# Designing a minibinder for a GIY-YIG nuclease family protein

The target was a GIY-YIG nuclease family protein from Faecalibacterium prausnitzii.

Target sequence: MSKKLSLMFVGYFRDLDKDDLPKKSGVYLVYAGKPVSDKIVSLRKLFYIGESSNIHDRIVEHNRDKDWKDGLKEGELLYYAYALAPKDERLLEEAALIYYYKPPYNTEYVDNYPFERVELNLSGPGKSKTPFEMDSSIKVS

Starting binder sequence: SPREEILRVAEEFMERMRKKGIKVAKELEPYSRGGRRLYIVYVYAVDENGELTLLAEYVYFLN

Structure prediction before any mutation:
Amino acid sequence: MSKKLSLMFVGYFRDLDKDDLPKKSGVYLVYAGKPVSDKIVSLRKLFYIGESSNIHDRIVEHNRDKDWKDGLKEGELLYYAYALAPKDERLLEEAALIYYYKPPYNTEYVDNYPFERVELNLSGPGKSKTPFEMDSSIKVS
Amino acid sequence: SPREEILRVAEEFMERMRKKGIKVAKELEPYSRGGRRLYIVYVYAVDENGELTLLAEYVYFLN
């Protein structure tokens, strides 16, 4: 019997907007995108999936973003989304997402999913419709 | 307006795709966040069978 969980993604946040990220538990996504005007961005690729007990602090205190910034194409910037999740769920949800999507800058869980079988329902404006990045539902075992 | 701005950006891209012979369609999704509207536009290539492939995803950021 598989566990059924939901993640509602909220986004997108520019790097200059990261003070608006919540000091709460959850999963976060890092995207590459290109500004096409001062208010409009073209999103390209999901770079990284992470978790934290405090999403704001994890993203704000980063020097981990050096690798992500090195992966940007000319004129691109980093963009963020998050989904709130309690401590007892967020590690499993992060691992399942990483195993399924294999973002280029993740290394743990990419080839090994060590948790119970899960079905994740993914929704919200922080979830890209890019068919190679995020589906509306995934099953991981 | 934000809606008109993002649709203009999407239409400019769609016109470039049409000049390359690519049939295109778009989808506008308004969202509300903190009492403000957020707009996302998806642009798709449409193949001979009507199947959609995402070409671009544009996001309007509120200030």

All structures and effects on binding were computed rather than measured.

## Val9Ile and Tyr58Met

Of the starting design and this candidate, the starting design was by far the better predicted binder, and it remained the working design. Val9, in the binder's first helix, had touched target Ile40, while Tyr58, on its third strand, covered target Val36, Ile40 and Ser42. The candidate could not be docked reliably; perhaps a flexible methionine covered that patch less well than a ring.

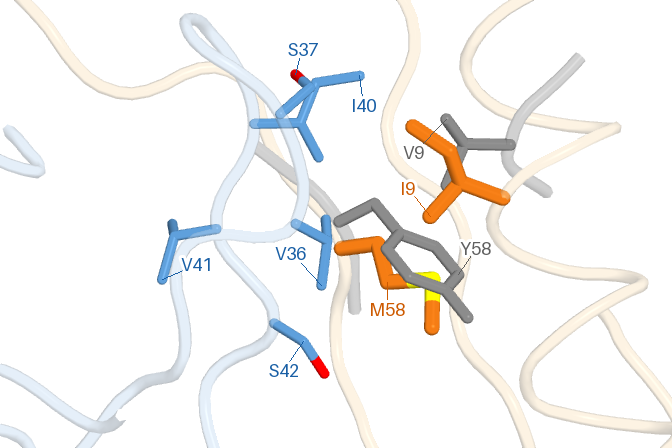
Tyr58Met and Val9Ile near target Val36, Ile40 and Ser42, with old side chains gray, new ones orange and target residues blue. In every panel, a dashed line is a polar contact in that particular model; the discussion ignores those that don't recur across predictions.

## Leu38Ser and Asn63Tyr

When these mutations were modeled, the complex was destabilized. Neither leucine nor serine at binder position 38, on the second strand, held the target steadily, and the terminal tyrosine only grazed it, as asparagine had. Binder Phe61 lost contact with target Phe13, a possible indirect cost.

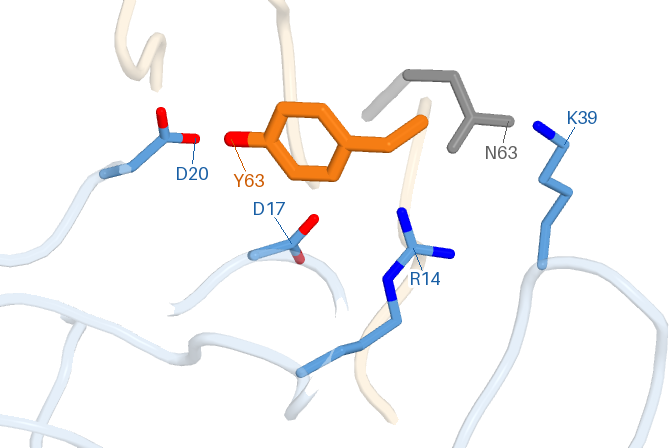
Asn63Tyr near target Arg14, Asp20 and Lys39.

## Tyr31Ile, Leu38Arg and Phe61Trp

This candidate was predicted to bind far less tightly than the working design and had no dependable placement. Tyr31, on the binder's first strand, had rested on target Pro125. Phe61, on the third, had nestled among target Tyr12, Phe13, Arg14, Val41 and Tyr79, where tryptophan may have been too bulky.

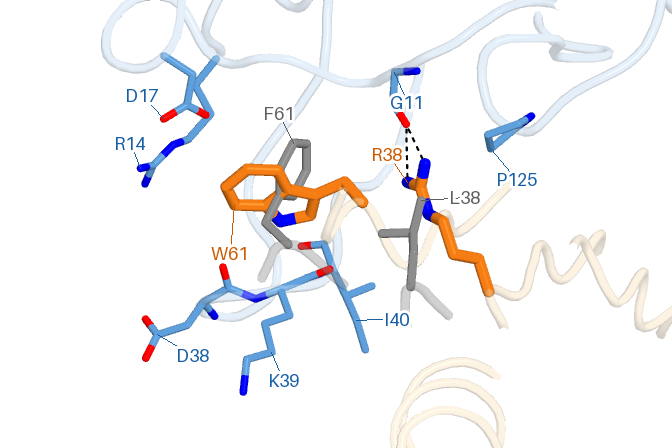
Phe61Trp and Leu38Arg near target Arg14, Lys39 and Pro125.

## Ile6Tyr, Tyr31Phe and Leu62Asp

The working design was the better predicted binder of the two. The new rings preserved packing on target Ile40 and Pro125, while Asp62, in the binder's tail, made no lasting contact. Binder Arg36 gained a salt bridge to target Asp20, but Glu57 lost hydrogen bonds to target Ser128 and the Lys129 backbone, which may have mattered more.

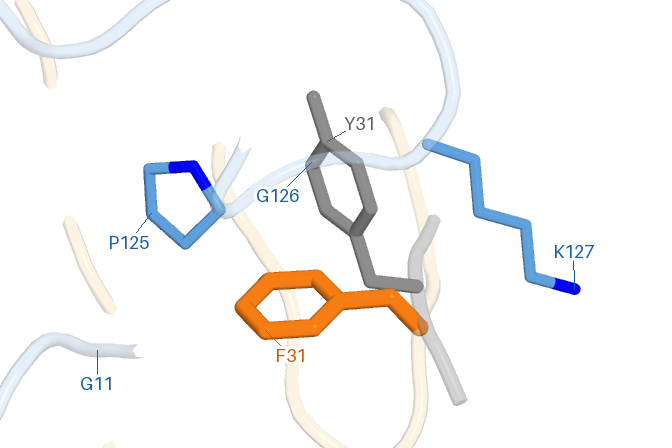
Tyr31Phe near target Gly11 and Pro125.

## Glu57Thr, Tyr58Leu and Phe61Tyr

Modeling these mutations greatly destabilized the complex, leaving its geometry uncertain. All lay on the binder's third strand, which paired backbone to backbone with the target from Lys39 to Leu43. Glu57 had also hydrogen-bonded to target Tyr12 and Ser128, partners that threonine was probably too short to reach.

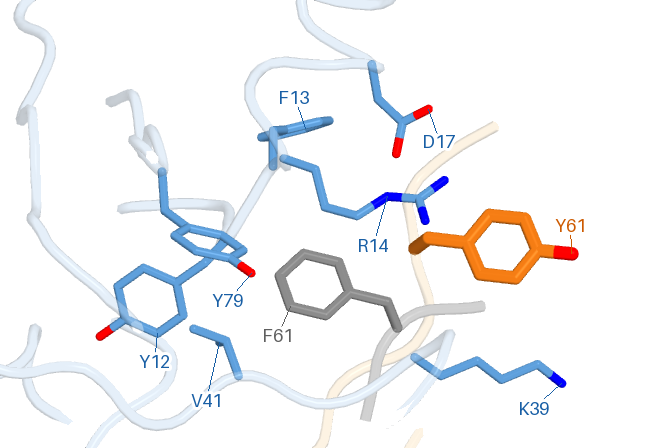
Phe61Tyr among target Tyr12, Phe13, Arg14, Val41 and Tyr79.

## Arg33Lys and Arg36Glu

Predicted binding was weaker than for the working design. Arg33, on the binder's first strand, had hydrogen-bonded to the target's Gly11 backbone and leaned on its Phe13. Lysine did neither, suggesting that the flat guanidinium group offered more than charge. Glu36, on the second strand, stayed as disengaged as the arginine it replaced.

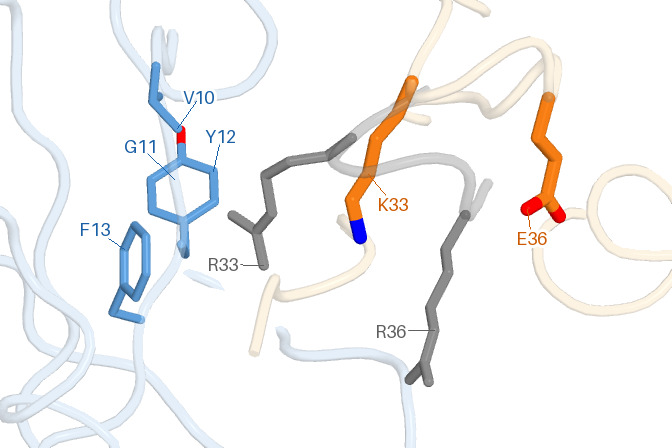
Arg33Lys and Arg36Glu beside target Val10 to Phe13.

## Arg33Lys, Tyr42Phe and Phe61Gln

The predictions strongly preferred the working design, and no trustworthy complex emerged for the candidate. Tyr42, on the binder's second strand, had lain against target Lys129. Phenylalanine kept that ring, but glutamine at 61 put a polar amide where an aromatic group had been packed, plausibly a costlier exchange.

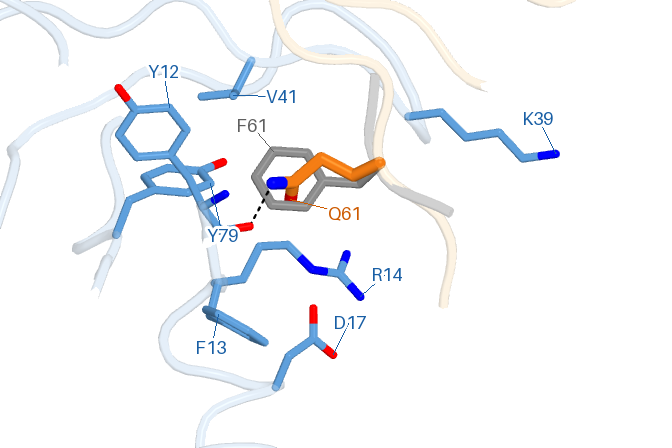
Phe61Gln near target Tyr12, Phe13, Arg14 and Tyr79.

## Ile40Leu, Glu57Asp and Phe61Gln

With these mutations the modeled complex was much less stable and could not be resolved into a reliable arrangement. The binder's Ile40, on its second strand, had only brushed the target. Aspartate kept Glu57's charge but shortened its reach, although losing the Phe61 ring could equally explain the result.

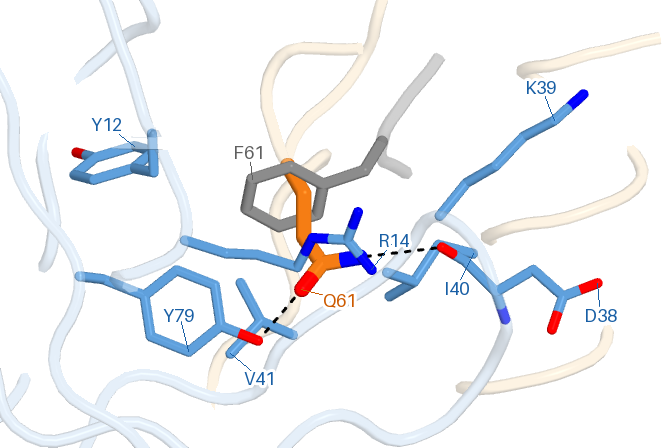
Phe61Gln near target Tyr12, Arg14 and Val41.

## Tyr44Lys, Tyr58Phe and Phe61Tyr

This candidate was expected to bind far more weakly, with no convincing binding mode. Tyr44, on the binder's second strand, had just grazed target Lys129, which a lysine might repel. The other mutations merely removed and added a hydroxyl, hinting that the third strand's aromatic sites could be exacting.

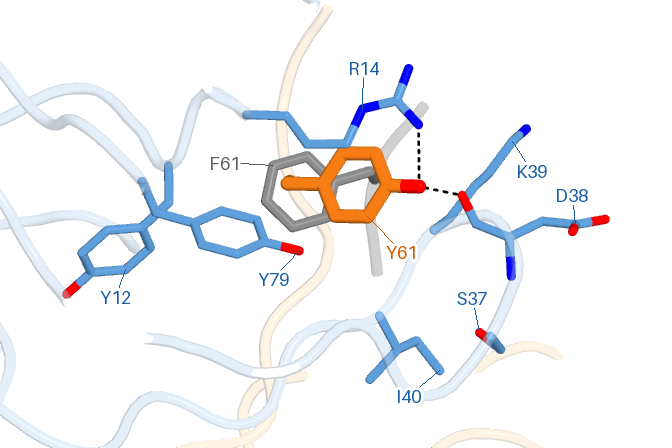
Phe61Tyr near target Tyr12, Arg14 and Tyr79.

## Arg36Met and Glu51Asn

Of the two designs, the candidate was by far the better predicted binder, and it became the working design. Met36 packed on target Gly11 and Phe13, where arginine had made no lasting contact. Position 51, on the binder's third strand, stayed clear of the target.

Elsewhere, binder Glu27 switched its salt bridge from target Lys129 to Lys127, Tyr31 hydrogen-bonded to the target's Phe9 backbone, and Arg33 reached target Met8. This resettling may have helped, but neither mutation could be credited alone.

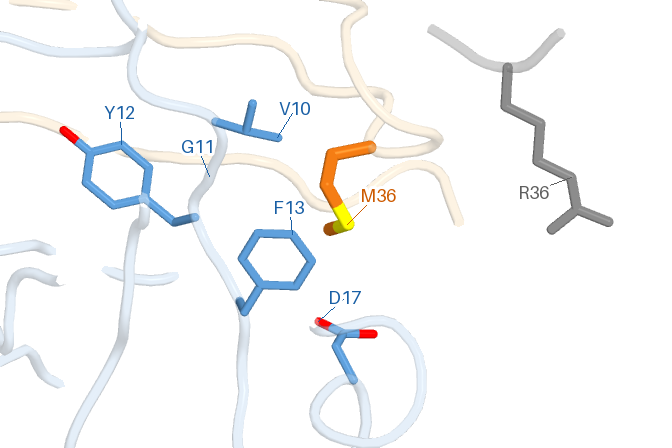
Arg36Met near target Gly11 and Phe13, with the old binder laid onto the new pose.

## Arg33Glu, Leu38Ile and Glu57Pro

When these mutations were modeled, the complex was strongly destabilized. Pro57 still paired with target Leu43, but gave up the hydrogen bonds to target Tyr12 and the Lys127–Ser128 backbone, a likely cost. Glu33 kept target Val10 but lost Met8, while position 38 remained marginal.

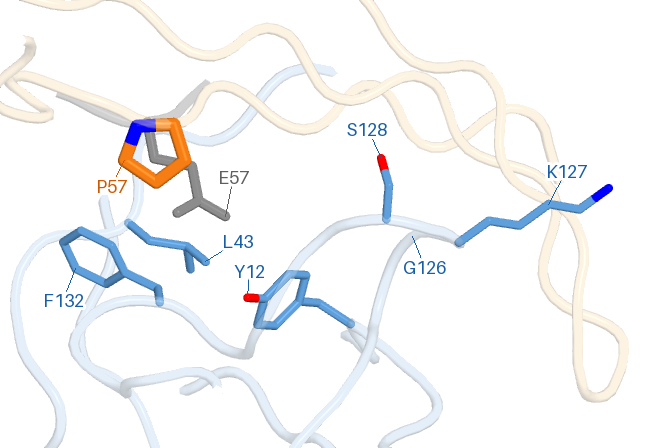
Glu57Pro near target Tyr12, Leu43, Lys127 and Ser128.

## Glu27Asn, Tyr58Phe and Val59Thr

Predicted binding fell far below that of the working design, and the candidate's position was uncertain. Asparagine could not replace the salt bridge from Glu27, on the binder's first strand, to target Lys127. Val59 had packed against target Tyr12 and Leu43, where threonine's hydroxyl was probably unwelcome.

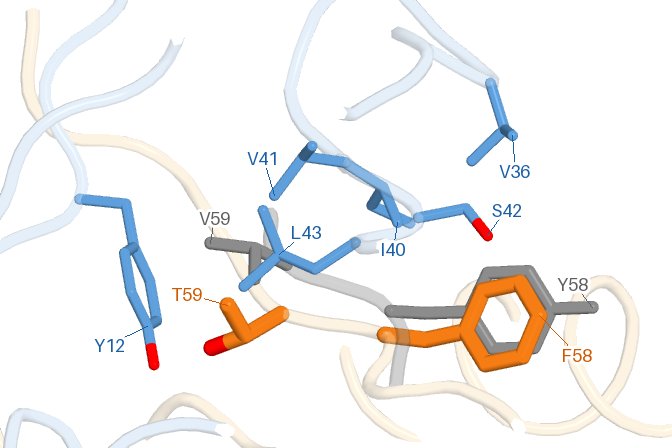
Val59Thr and Tyr58Phe near target Tyr12, Ile40, Ser42 and Leu43.

## Glu5Val and Glu29Leu

The working design was much the better predicted binder. Both glutamates, on the binder's first helix and first strand respectively, had been peripheral. Val5 still skimmed target Ile40, Leu29 lost faint contacts with target Gly126 and Met134, and binder Met36 left target Gly11. These small changes did not explain so large a loss.

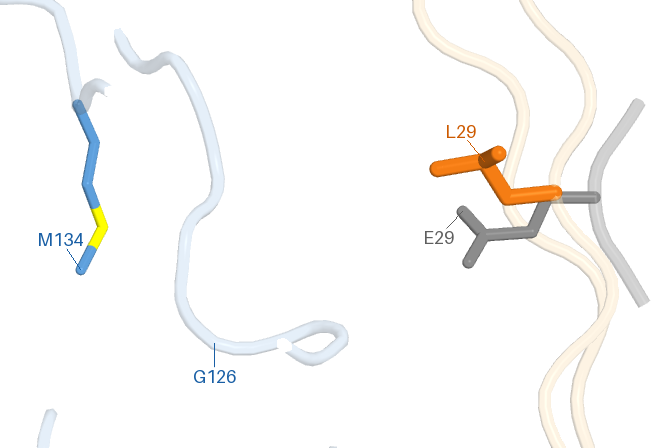
Glu29Leu near target Gly126 and Met134.

## Tyr31Phe, Met36Arg and Tyr39Leu

These mutations stabilized the modeled complex, and the candidate became the working design. The restored Arg36 now lay along target Val10, Gly11 and Phe13, hydrogen-bonded to the Tyr12 backbone and formed salt bridges with Asp17 and Asp20, despite the target's Arg14 nearby. Binder Phe31 packed on target Gly124 and Pro125, and Arg33 took over the bond to the target's Phe9 backbone. Leu39, on the binder's second strand, stayed out of contact.

Arginine had been idle here in the starting design, and Tyr31Phe had appeared in a weaker candidate, so their value probably depended on context.

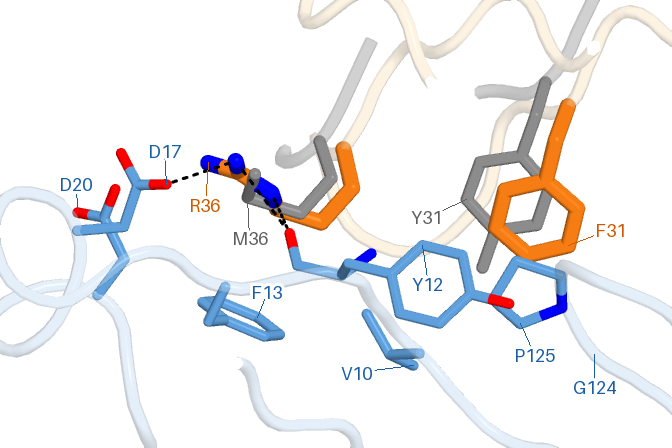
Met36Arg and Tyr31Phe near target Phe13, Asp17, Asp20 and Pro125.

## Phe31Asp and Val59Gly

This candidate was predicted to bind much less tightly, and the binder shifted on the target. Asp31 abandoned target Gly124 and Pro125. Gly59 kept its backbone bond to target Val41 but had no side chain for Tyr12 and Leu43, so strand pairing alone seemed insufficient.

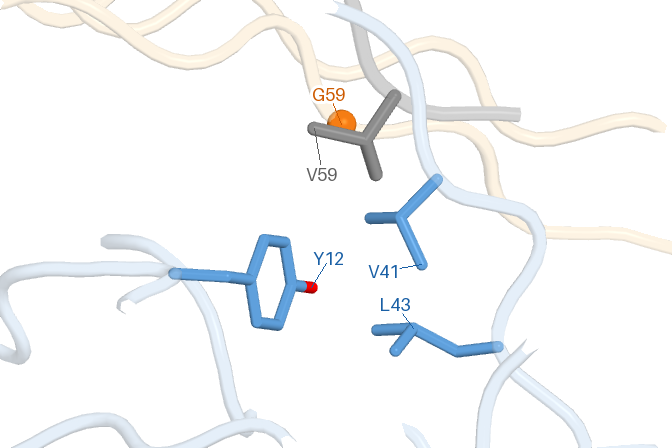
Val59Gly near target Tyr12, Val41 and Leu43.

## Glu5Asp, Phe31Met and Tyr58Arg

The working design was heavily favored in the predictions, which gave the candidate no credible placement. Position 5 was peripheral, but the other mutations removed binder rings from target Pro125 and from Val36 and Ile40. A charged arginine probably suited the latter, nonpolar patch poorly.

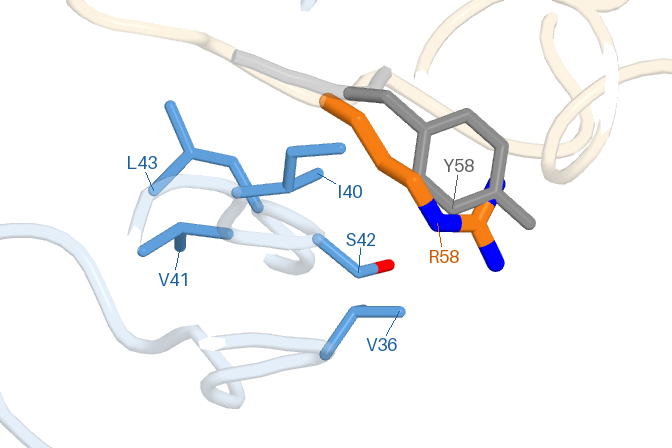
Tyr58Arg near target Val36, Ile40 and Ser42, with the variant laid onto the earlier design's pose.

## Phe31Trp, Leu38Met and Phe61Leu

In modeling, these mutations sharply destabilized the complex. Trp31 kept its packing and added a hydrogen bond to the target's Gly124 backbone. However, Met38 traded target Tyr12 for Gly11 and Pro125, and Leu61 lost target Tyr12 and Val41. Uncovering Tyr12 was a plausible cause.

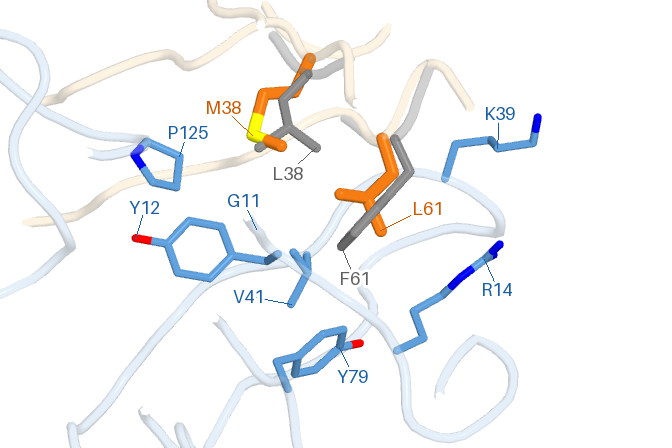
Phe61Leu and Leu38Met near target Tyr12, Arg14, Val41 and Pro125.

## Phe31Trp and Tyr42Gln

This candidate was predicted to bind about as tightly as the working design, which was retained. Trp31 again bonded to target Gly124 and also touched Val10, while Gln42 surrendered tyrosine's contacts with target Gly126 and Lys127. Gain and loss may have cancelled, suggesting that tryptophan was not the previous candidate's main problem.

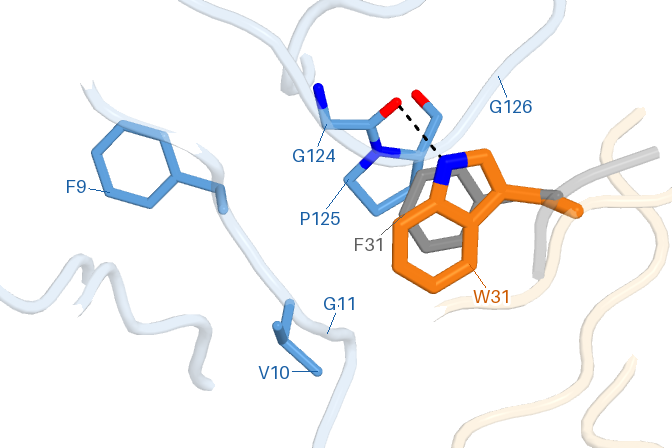
Phe31Trp near target Val10, Gly124 and Pro125.

## What the target asks of a binder

The best design came from the Tyr31Phe, Met36Arg and Tyr39Leu candidate. It differed from the start by Tyr31Phe, Tyr39Leu and Glu51Asn, and was predicted to bind far better, with a confidently modeled interface.

Final binder sequence: SPREEILRVAEEFMERMRKKGIKVAKELEPFSRGGRRLLIVYVYAVDENGNLTLLAEYVYFLN

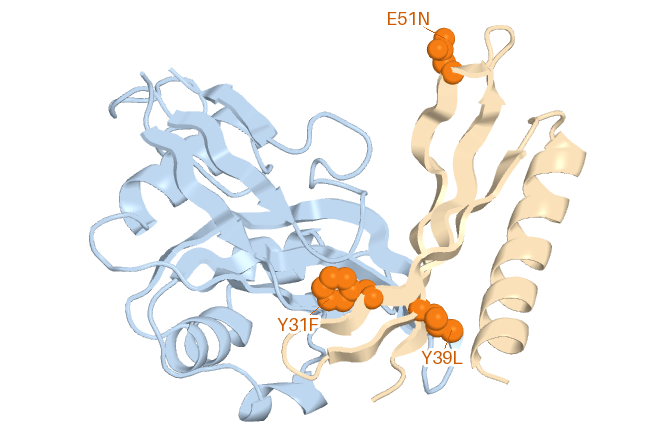
The final complex, with the target pale blue, the binder pale orange and side chains that differ from the start as orange spheres.

The predictions favored a binder strand paired with target Lys39 to Leu43. It carried Glu57 for hydrogen bonds to target Tyr12 and Ser128, Tyr58 over target Val36 and Ile40, Val59 against target Tyr12 and Leu43, and Phe61 among target Tyr12, Arg14 and Val41. Every candidate altering these binder residues had much weaker predicted binding, though none was changed alone.

Around that strand, the predictions favored an aromatic ring at binder position 31 over target Pro125, Arg33 bonding to exposed target backbone, Arg36 reaching target Asp17 and Asp20, and an acidic residue at 27 facing target Lys127. They argued against shortening Glu57, resizing Phe61, or putting polar groups on the nonpolar contacts, and gave no assurance that conservative or peripheral mutations were harmless.